# Reading a minibinder's interface with TSR2

The starting design is a 93-residue minibinder that lays two helices against the pre-rRNA-processing protein TSR2 from Nematocida.

Target sequence: MLGVDASSKLFFTAIMGWEPITDMIEEGLAPEEIDVISASISDTLSEFGRINKTDSIVLDLEDFLHSVFEEYGVSVSDELLSELVELVMKIHNTKNKNRE

Starting design: MSEFNLNEAEFREAVEAFESLERQLGLLAAVIGRTEEKIRDLERTGGDPAERDRLVGFHARLTAQHRRTFETKEAVELRIMAYLAREAARRAN

A model of the two together, with the target as the first chain:
């Protein structure tokens, strides 16, 4: 059963498995902020079916996440942001593949 | 109108949703502002027109998302207010 809440939980899990997140939490990023980020990703991507790596939405998602982490005072390298975007895209595309 | 009759568990969920939506609106407003700055910088420096056009489209999507999130928050708020009014009436009896 897939819905906005289910998708947001998957994105939350992706963020929690992303290498830099442990340090950010130790530095004060609250779980409720990660929930908010996850919900925002879910809403942003809800308009799209499968996403290819060359689609402009990939750059938009990178810009979104960069701005989000800067808002929380966290500097994240381009390489680490790209890793998170790939995790998010994989989850999104798997979800859309399974929605017949 | 039938959705104004929250039970206590639904009320607690609605309050949590309202608070989450408020945080989402704050985050969206910040990202929108940063996107506007990037667009202005590209315009001022004569930057890549394709990048500017992409950011303009992204800005439009963020603005629509902010509006939808705000409208959802307003709907949740109405249900919360209805519950609180009903509780106040019950206690006055």
């Amino acid at each position: 059963m897939l819905g906005v809440d289910a998708s947001s939980k998957l994105f939350f899990t992706a963020i929690m498995g992303w290498e830099p997140i442990t340090d950010m939490i130790e530095e004060g990023l609250a779980p409720e902020e990660i929930d908010v980020i996850s919900a925002s990703i879910s809403d942003t991507l809800s308009e799209f079916g499968r996403i290819n790596k060359t689609d402009s939405i990939v750059l938009d998602l990178e810009d979104f996440l960069h701005s989000v982490f800067e808002e929380y005072g966290v500097s994240v390298s381009d390489e680490l942001l790209s890793e998170l975007v790939e995790l998010v895209m994989k989850i999104h595309n798997t979800k859309n593949k399974n929605r017949e | 109108m039938s959705e104004f009759n929250l039970n206590e568990a639904e009320f607690r969920e609605a309050v949590e949703a309202f608070e989450s939506l408020e945080r989402q609106l704050g985050l969206l407003a910040a990202v929108i502002g940063r996107t506007e700055e990037k667009i202005r910088d590209l315009e001022r420096t004569g930057g890549d027109p394709a990048e500017r056009d992409r950011l303009v489209g992204f800005h439009a999507r963020l603005t629509a998302q902010h509006r939808r999130t705000f409208e959802t928050k307003e709907a949740v708020e109405l249900r919360i207010m209805a519950y609180l009014a009903r509780e106040a009436a019950r206690r006055a009896n």

All structures here are modeled, and each verdict on binding is a prediction drawn from them, not a measurement.

The binder's Leu27 and Val31 in helix 1, with Phe58 and Leu62 in helix 2, cover a hydrophobic patch formed by target Val36, Phe64, Val68 and Tyr72. Around it, basic side chains from the binder meet the target's aspartates and glutamates.

## Trial 1

Binder Ser20, in helix 1, grazes target Val36, while binder Val56, in helix 2, makes no lasting contact. What does S20H+V56I do?

It ranks better and becomes the current lead. His20 rests against target Val36, and Ile56 stays out of contact. The larger histidine plausibly fills space at the edge, though neither edit is tested alone.

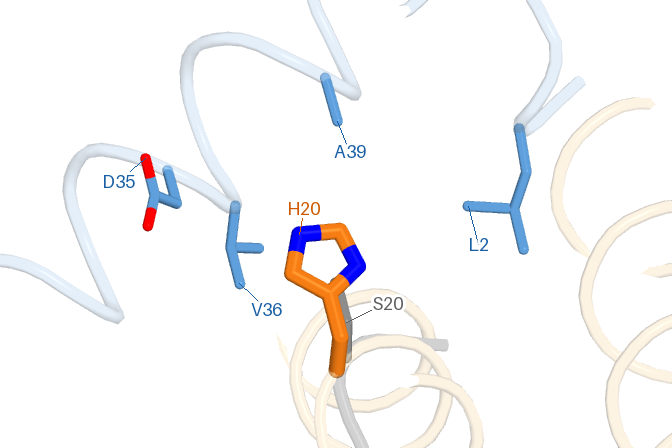
S20H beside target Asp35, Val36 and Ala39, with the old side chain gray, the new one orange and target residues blue. These views use one predicted model apiece and draw its polar contacts as dashes; the text follows the consensus of the predictions, so the two can differ.

## Trial 2

Binder Leu27 touches target Val36, Val68 and Tyr72, and binder Val31 touches target Phe64 and Ser67. How does L27F+V31N fare?

Predicted affinity decreases sharply, and no reliable pose emerges. The ring may crowd the patch, or polar asparagine may be costly to bury.

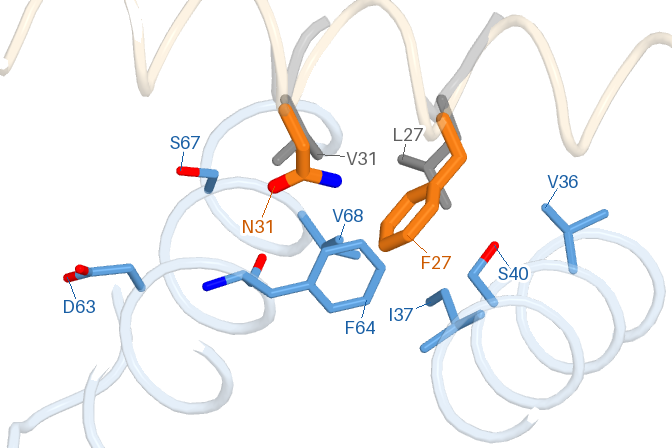
L27F+V31N overlaid on the earlier pose, near target Val36, Phe64 and Val68.

## Trial 3

Binder Ser2 lies in a loop without steady contacts, while Phe58 leans on target Asp60 and Phe64. What follows from S2N+F58M?

The pair is predicted to boost binding and is carried forward. Met58 keeps both partners and adds target Asp63. Elsewhere, binder His20, Val31 and Lys38 gain target Asp35, Val68 and Ser67 respectively, while binder Arg23 loses target Val36. Flexible methionine may help the helices settle, although its effect is not isolated.

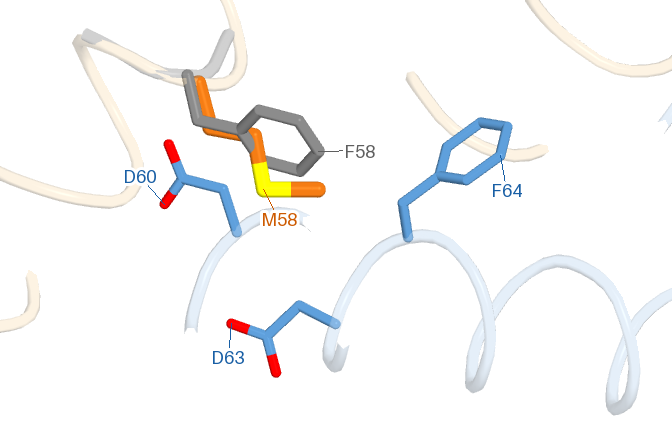
F58M with target Asp60, Asp63 and Phe64.

## Trial 4

Binder Leu27 sits on the hydrophobic patch, and Arg68, in helix 2, forms a salt bridge with target Glu47. Where does L27Y+R68T rank?

It ranks far worse, with no dependable placement. Tyrosine may be too bulky, and threonine cannot supply the salt bridge.

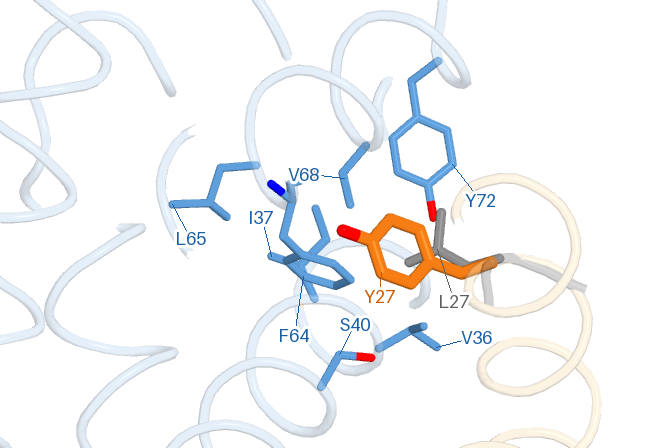
L27Y overlaid on the earlier pose, near target Val36, Val68 and Tyr72.

## Trial 5

Binder Arg34, in helix 1, lies against target Ser67 and pairs with Glu70 and Glu71. What if it changes along with the patch-covering Leu27, in L27F+R34T?

The edits are predicted to diminish binding greatly, and the pose is uncertain. Lost charge pairing and crowding by the ring are both plausible causes.

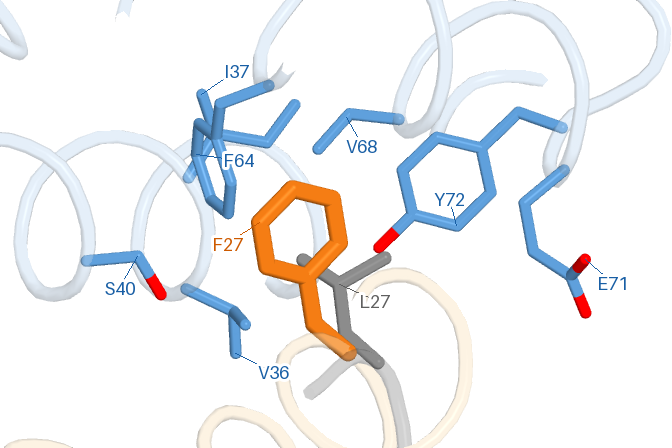
L27F overlaid on the earlier pose, near target Val36, Val68 and Tyr72.

## Trial 6

Binder Leu28, in helix 1, brushes target Ser40 and Phe64, while binder Met58 contacts target Asp60, Asp63 and Phe64. How does L28M+M58F compare?

It ranks far worse than the current lead. Met28 only skims target Asp43, and Phe58 gives up target Asp63. Together with trial 3, this suggests methionine suits position 58, though both trials include a second edit.

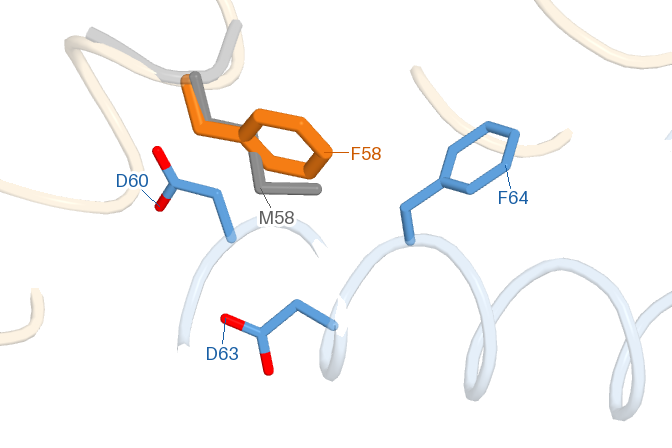
M58F with target Asp60, Asp63 and Phe64.

## Trial 7

Binder Arg34 bridges to target Glu70 and Glu71, and binder Arg68 to target Glu47. What comes of R34K+R68G?

Predicted affinity decreases steeply, and the binder cannot be placed with confidence. Lysine keeps its charge, but glycine removes a salt bridge and may loosen helix 2.

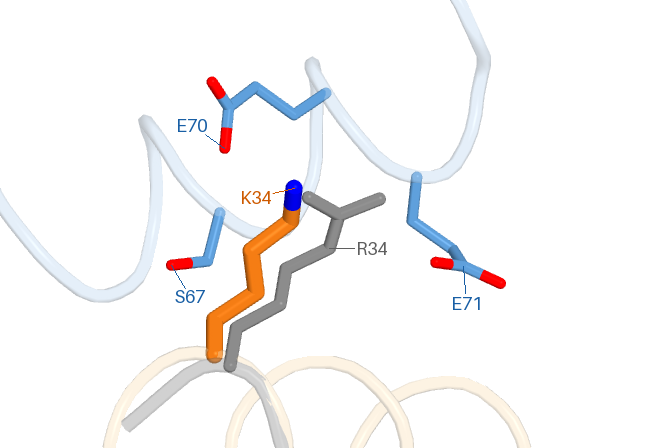
R34K overlaid on the earlier pose, near target Ser67, Glu70 and Glu71.

## Trial 8

Binder Gln24, in helix 1, touches target Val36 and hydrogen-bonds to Asp43, which binder Thr69 in helix 2 just reaches. What does Q24R+T69L do?

Predicted affinity increases, and both edits join the current lead. Arg24 lies against target Ala39 and forms a salt bridge with Asp43, while binder Leu69 remains peripheral. Nearby contacts shift: binder His20 now hydrogen-bonds to target Asp35, and target Val36 trades binder Leu27 for Arg23. The new charge pair is a likely, but unisolated, explanation.

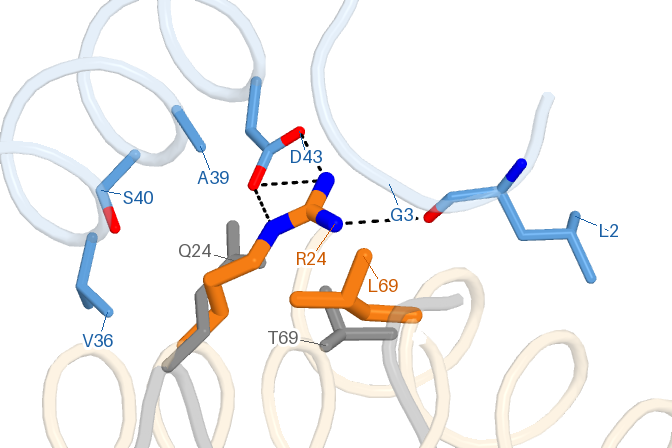
Q24R+T69L with target Val36, Ala39 and Asp43.

## Trial 9

Binder Arg24 pairs with target Asp43, and binder Leu27 now nestles among target Ile37, Val68, Glu71 and Tyr72. How does R24H+L27Y fare?

It ranks far worse and yields no trustworthy pose. Shorter, mostly neutral histidine probably loses the salt bridge, while tyrosine may overfill leucine's site.

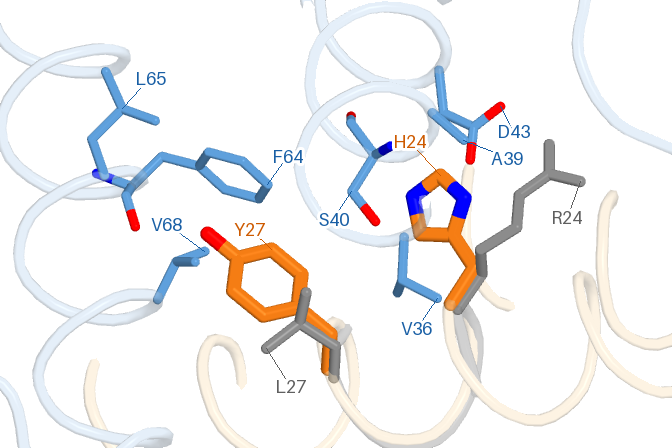
R24H+L27Y overlaid on the earlier pose, near target Asp43, Phe64 and Val68.

## Trial 10

What if the same salt-bridging arginine and patch-covering leucine change through R24Q+L27M?

This is predicted to diminish binding severely, leaving the pose unresolved. Earlier leads dock with Gln24, so suspicion falls partly on Met27, which lacks leucine's branched shape.

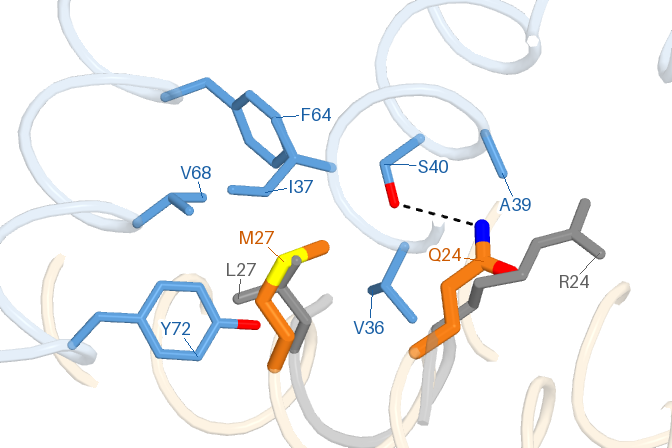
R24Q+L27M with target Ile37, Ala39, Val68 and Tyr72.

## Trial 11

Binder His20 hydrogen-bonds to target Asp35. Binder Arg61, in helix 2, rests on target Phe48 and pairs with Asp60. Where does H20F+R61S rank?

It ranks worse. Phe20 spreads over target Val4, Asp35, Val36 and Ala39, but binder Ser61 has no steady partner. The added packing apparently fails to repay the lost interactions.

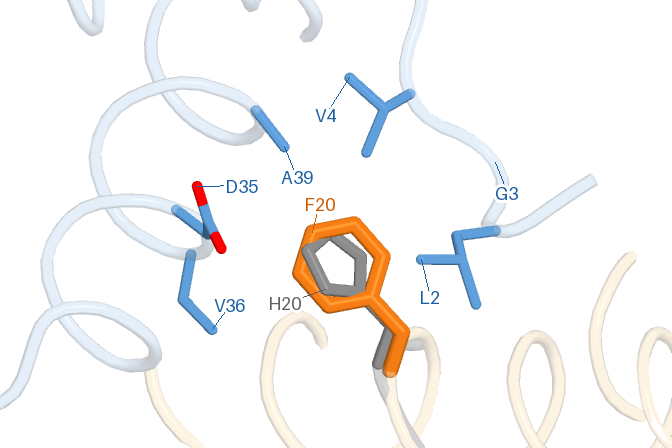
H20F with target Val4, Asp35, Val36 and Ala39.

## Trial 12

Binder Arg23, in helix 1, touches target Val36. Binder Arg54, in helix 2, lies along target Leu59 and bridges to Asp60 and Asp63. What follows from R23E+R54H?

Predicted affinity decreases greatly, with no convincing pose. Both edits make the binder less positive, which probably suits this acidic surface poorly.

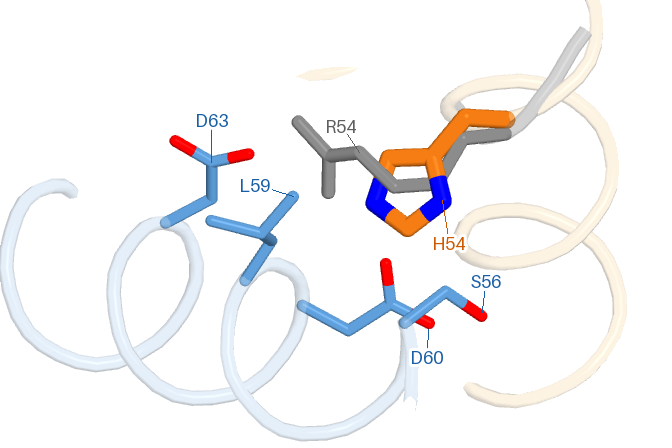
R54H overlaid on the earlier pose, near target Leu59, Asp60 and Asp63.

## Trial 13

Binder Arg34 pairs with target Glu70 and Glu71, and binder Leu62 presses on target Phe64. How does R34K+L62I compare?

It is predicted to diminish binding. Lys34 keeps both salt bridges, but Ile62 scarcely reaches target Phe64. Among other shifts, binder Leu28 gains that contact and binder Val31 loses target Val68. Isoleucine's branching near the backbone may disturb the packing, though lysine could also contribute.

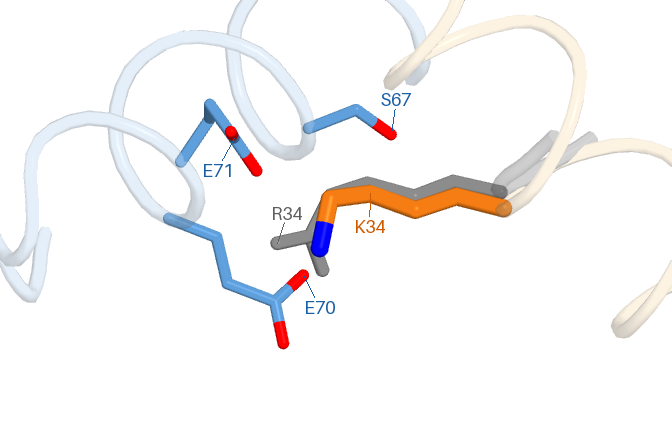
R34K with target Ser67, Glu70 and Glu71.

## Trial 14

Binder Arg54 engages target Asp60 and Asp63, while binder Leu69 grazes target Asp43. What does R54K+L69M do?

The variant ranks far worse, and its placement is uncertain. Charge is preserved, so arginine's broad, forked tip may be needed to span both aspartates. An effect of Met69 cannot be excluded.

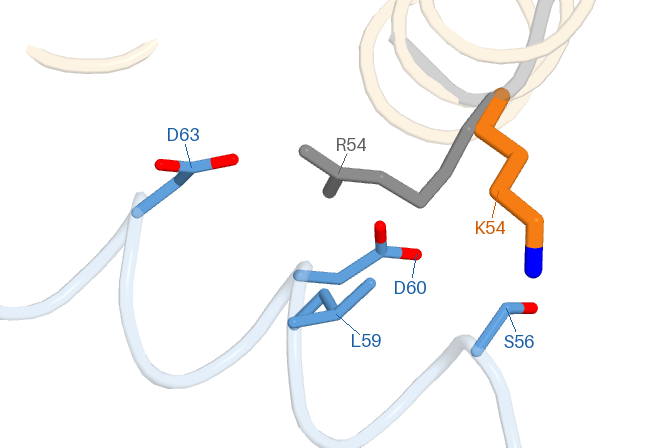
R54K overlaid on the earlier pose, near target Asp60 and Asp63.

## Trial 15

Binder His20 bonds to target Asp35, and binder Arg34 to target Glu70 and Glu71. What comes of H20F+R34Y?

Predicted affinity decreases markedly, and no firm pose appears. Since Phe20 docks in trial 11, losing the charge at position 34 is the likelier cause.

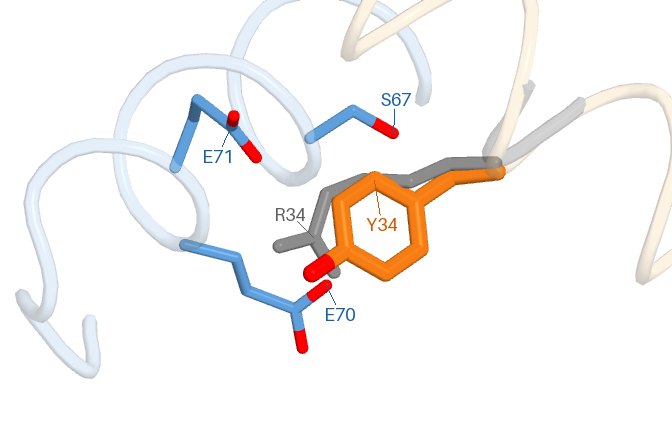
R34Y overlaid on the earlier pose, near target Glu70 and Glu71.

## Trial 16

Binder Arg54 and Arg61 share target Asp60, and the former also pairs with target Asp63. How does R54E+R61A fare?

It ranks far worse, without a reliable pose. Alanine cannot form a salt bridge, and glutamate probably repels the aspartates.

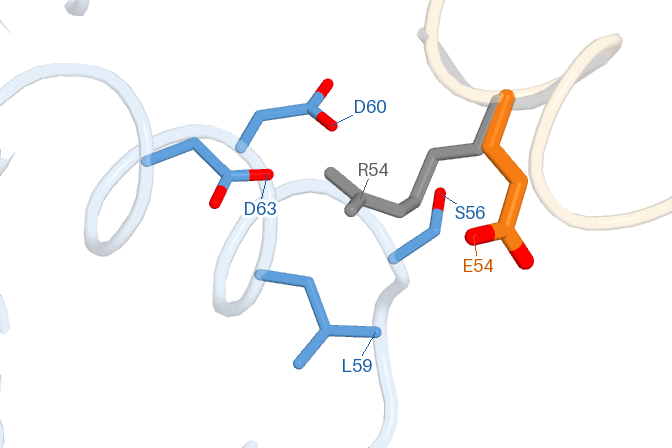
R54E overlaid on the earlier pose, near target Asp60 and Asp63.

## Trial 17

Binder Leu27 contacts target Ile37, Val68, Glu71 and Tyr72, while binder Gln65, in helix 2, touches target Asp43. What follows from L27F+Q65Y?

The pair is predicted to diminish binding substantially. The binder docks differently, with Phe27 against target Thr44, Ile57, Asp60, Leu61 and Phe64, and its Tyr65 hydrogen-bonded to target Ser67. The original arrangement may lack room for the rings.

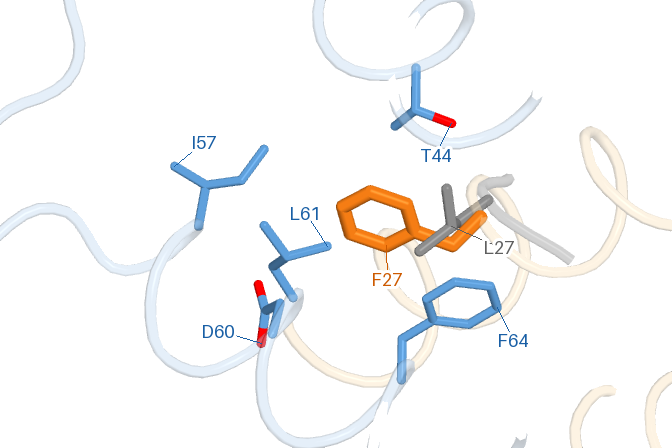
L27F near target Thr44, Ile57 and Phe64, with the old binder overlaid on the new pose.

## Trial 18

Binder Arg34 bridges to target Glu70 and Glu71, and binder Arg61 to target Asp60. Where does R34K+R61K rank?

It ranks worse. Lys34 keeps only the bridge to target Glu71, and Lys61 touches target Phe48 without pairing with Asp60. Lysine's shorter reach and smaller charged tip may explain the losses.

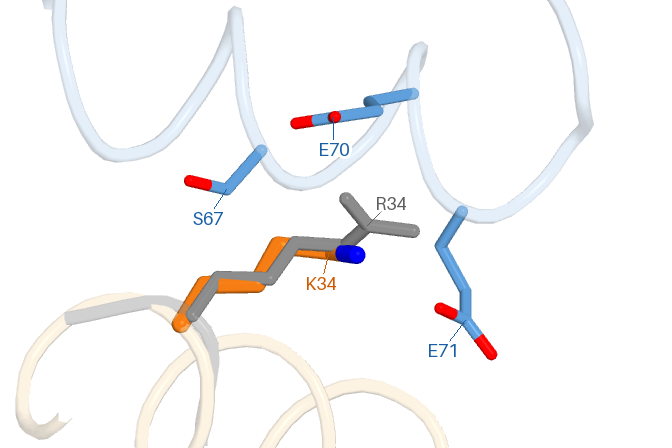
R34K with target Ser67, Glu70 and Glu71.

## What the target wants

The best design comes from trial 8. It carries S2N+S20H+Q24R+V56I+F58M+T69L and ranks far better than the start, with a confidently predicted interface.

Final design: MNEFNLNEAEFREAVEAFEHLERRLGLLAAVIGRTEEKIRDLERTGGDPAERDRLIGMHARLTAQHRRLFETKEAVELRIMAYLAREAARRAN

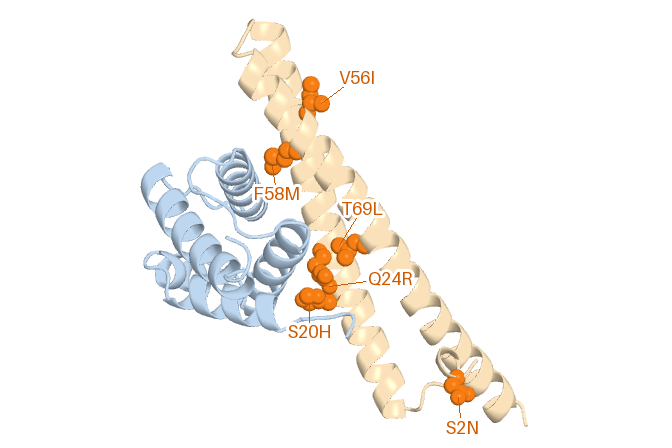
The final complex, with the target pale blue, the binder pale orange and side chains that differ from the start as orange spheres.

At the center, the predictions favor nonaromatic hydrophobic side chains: binder Leu27, Val31, Met58 and Leu62 over the patch around target Phe64 and Val68. Around them they favor binder arginines, at 24 for target Asp43, 34 for Glu70 and Glu71, 54 for Asp60 and Asp63, 61 for Asp60, and 68 for Glu47. At the edge, binder His20 offers a hydrogen bond to target Asp35.

The predictions disfavor rings or methionine at binder position 27, neutral or acidic replacements for the bridging arginines, and even lysine at 34, 54 or 61. Because every trial pairs two edits, the best-supported preferences are those that recur: leucine at 27 and arginine at 34, 54 and 61.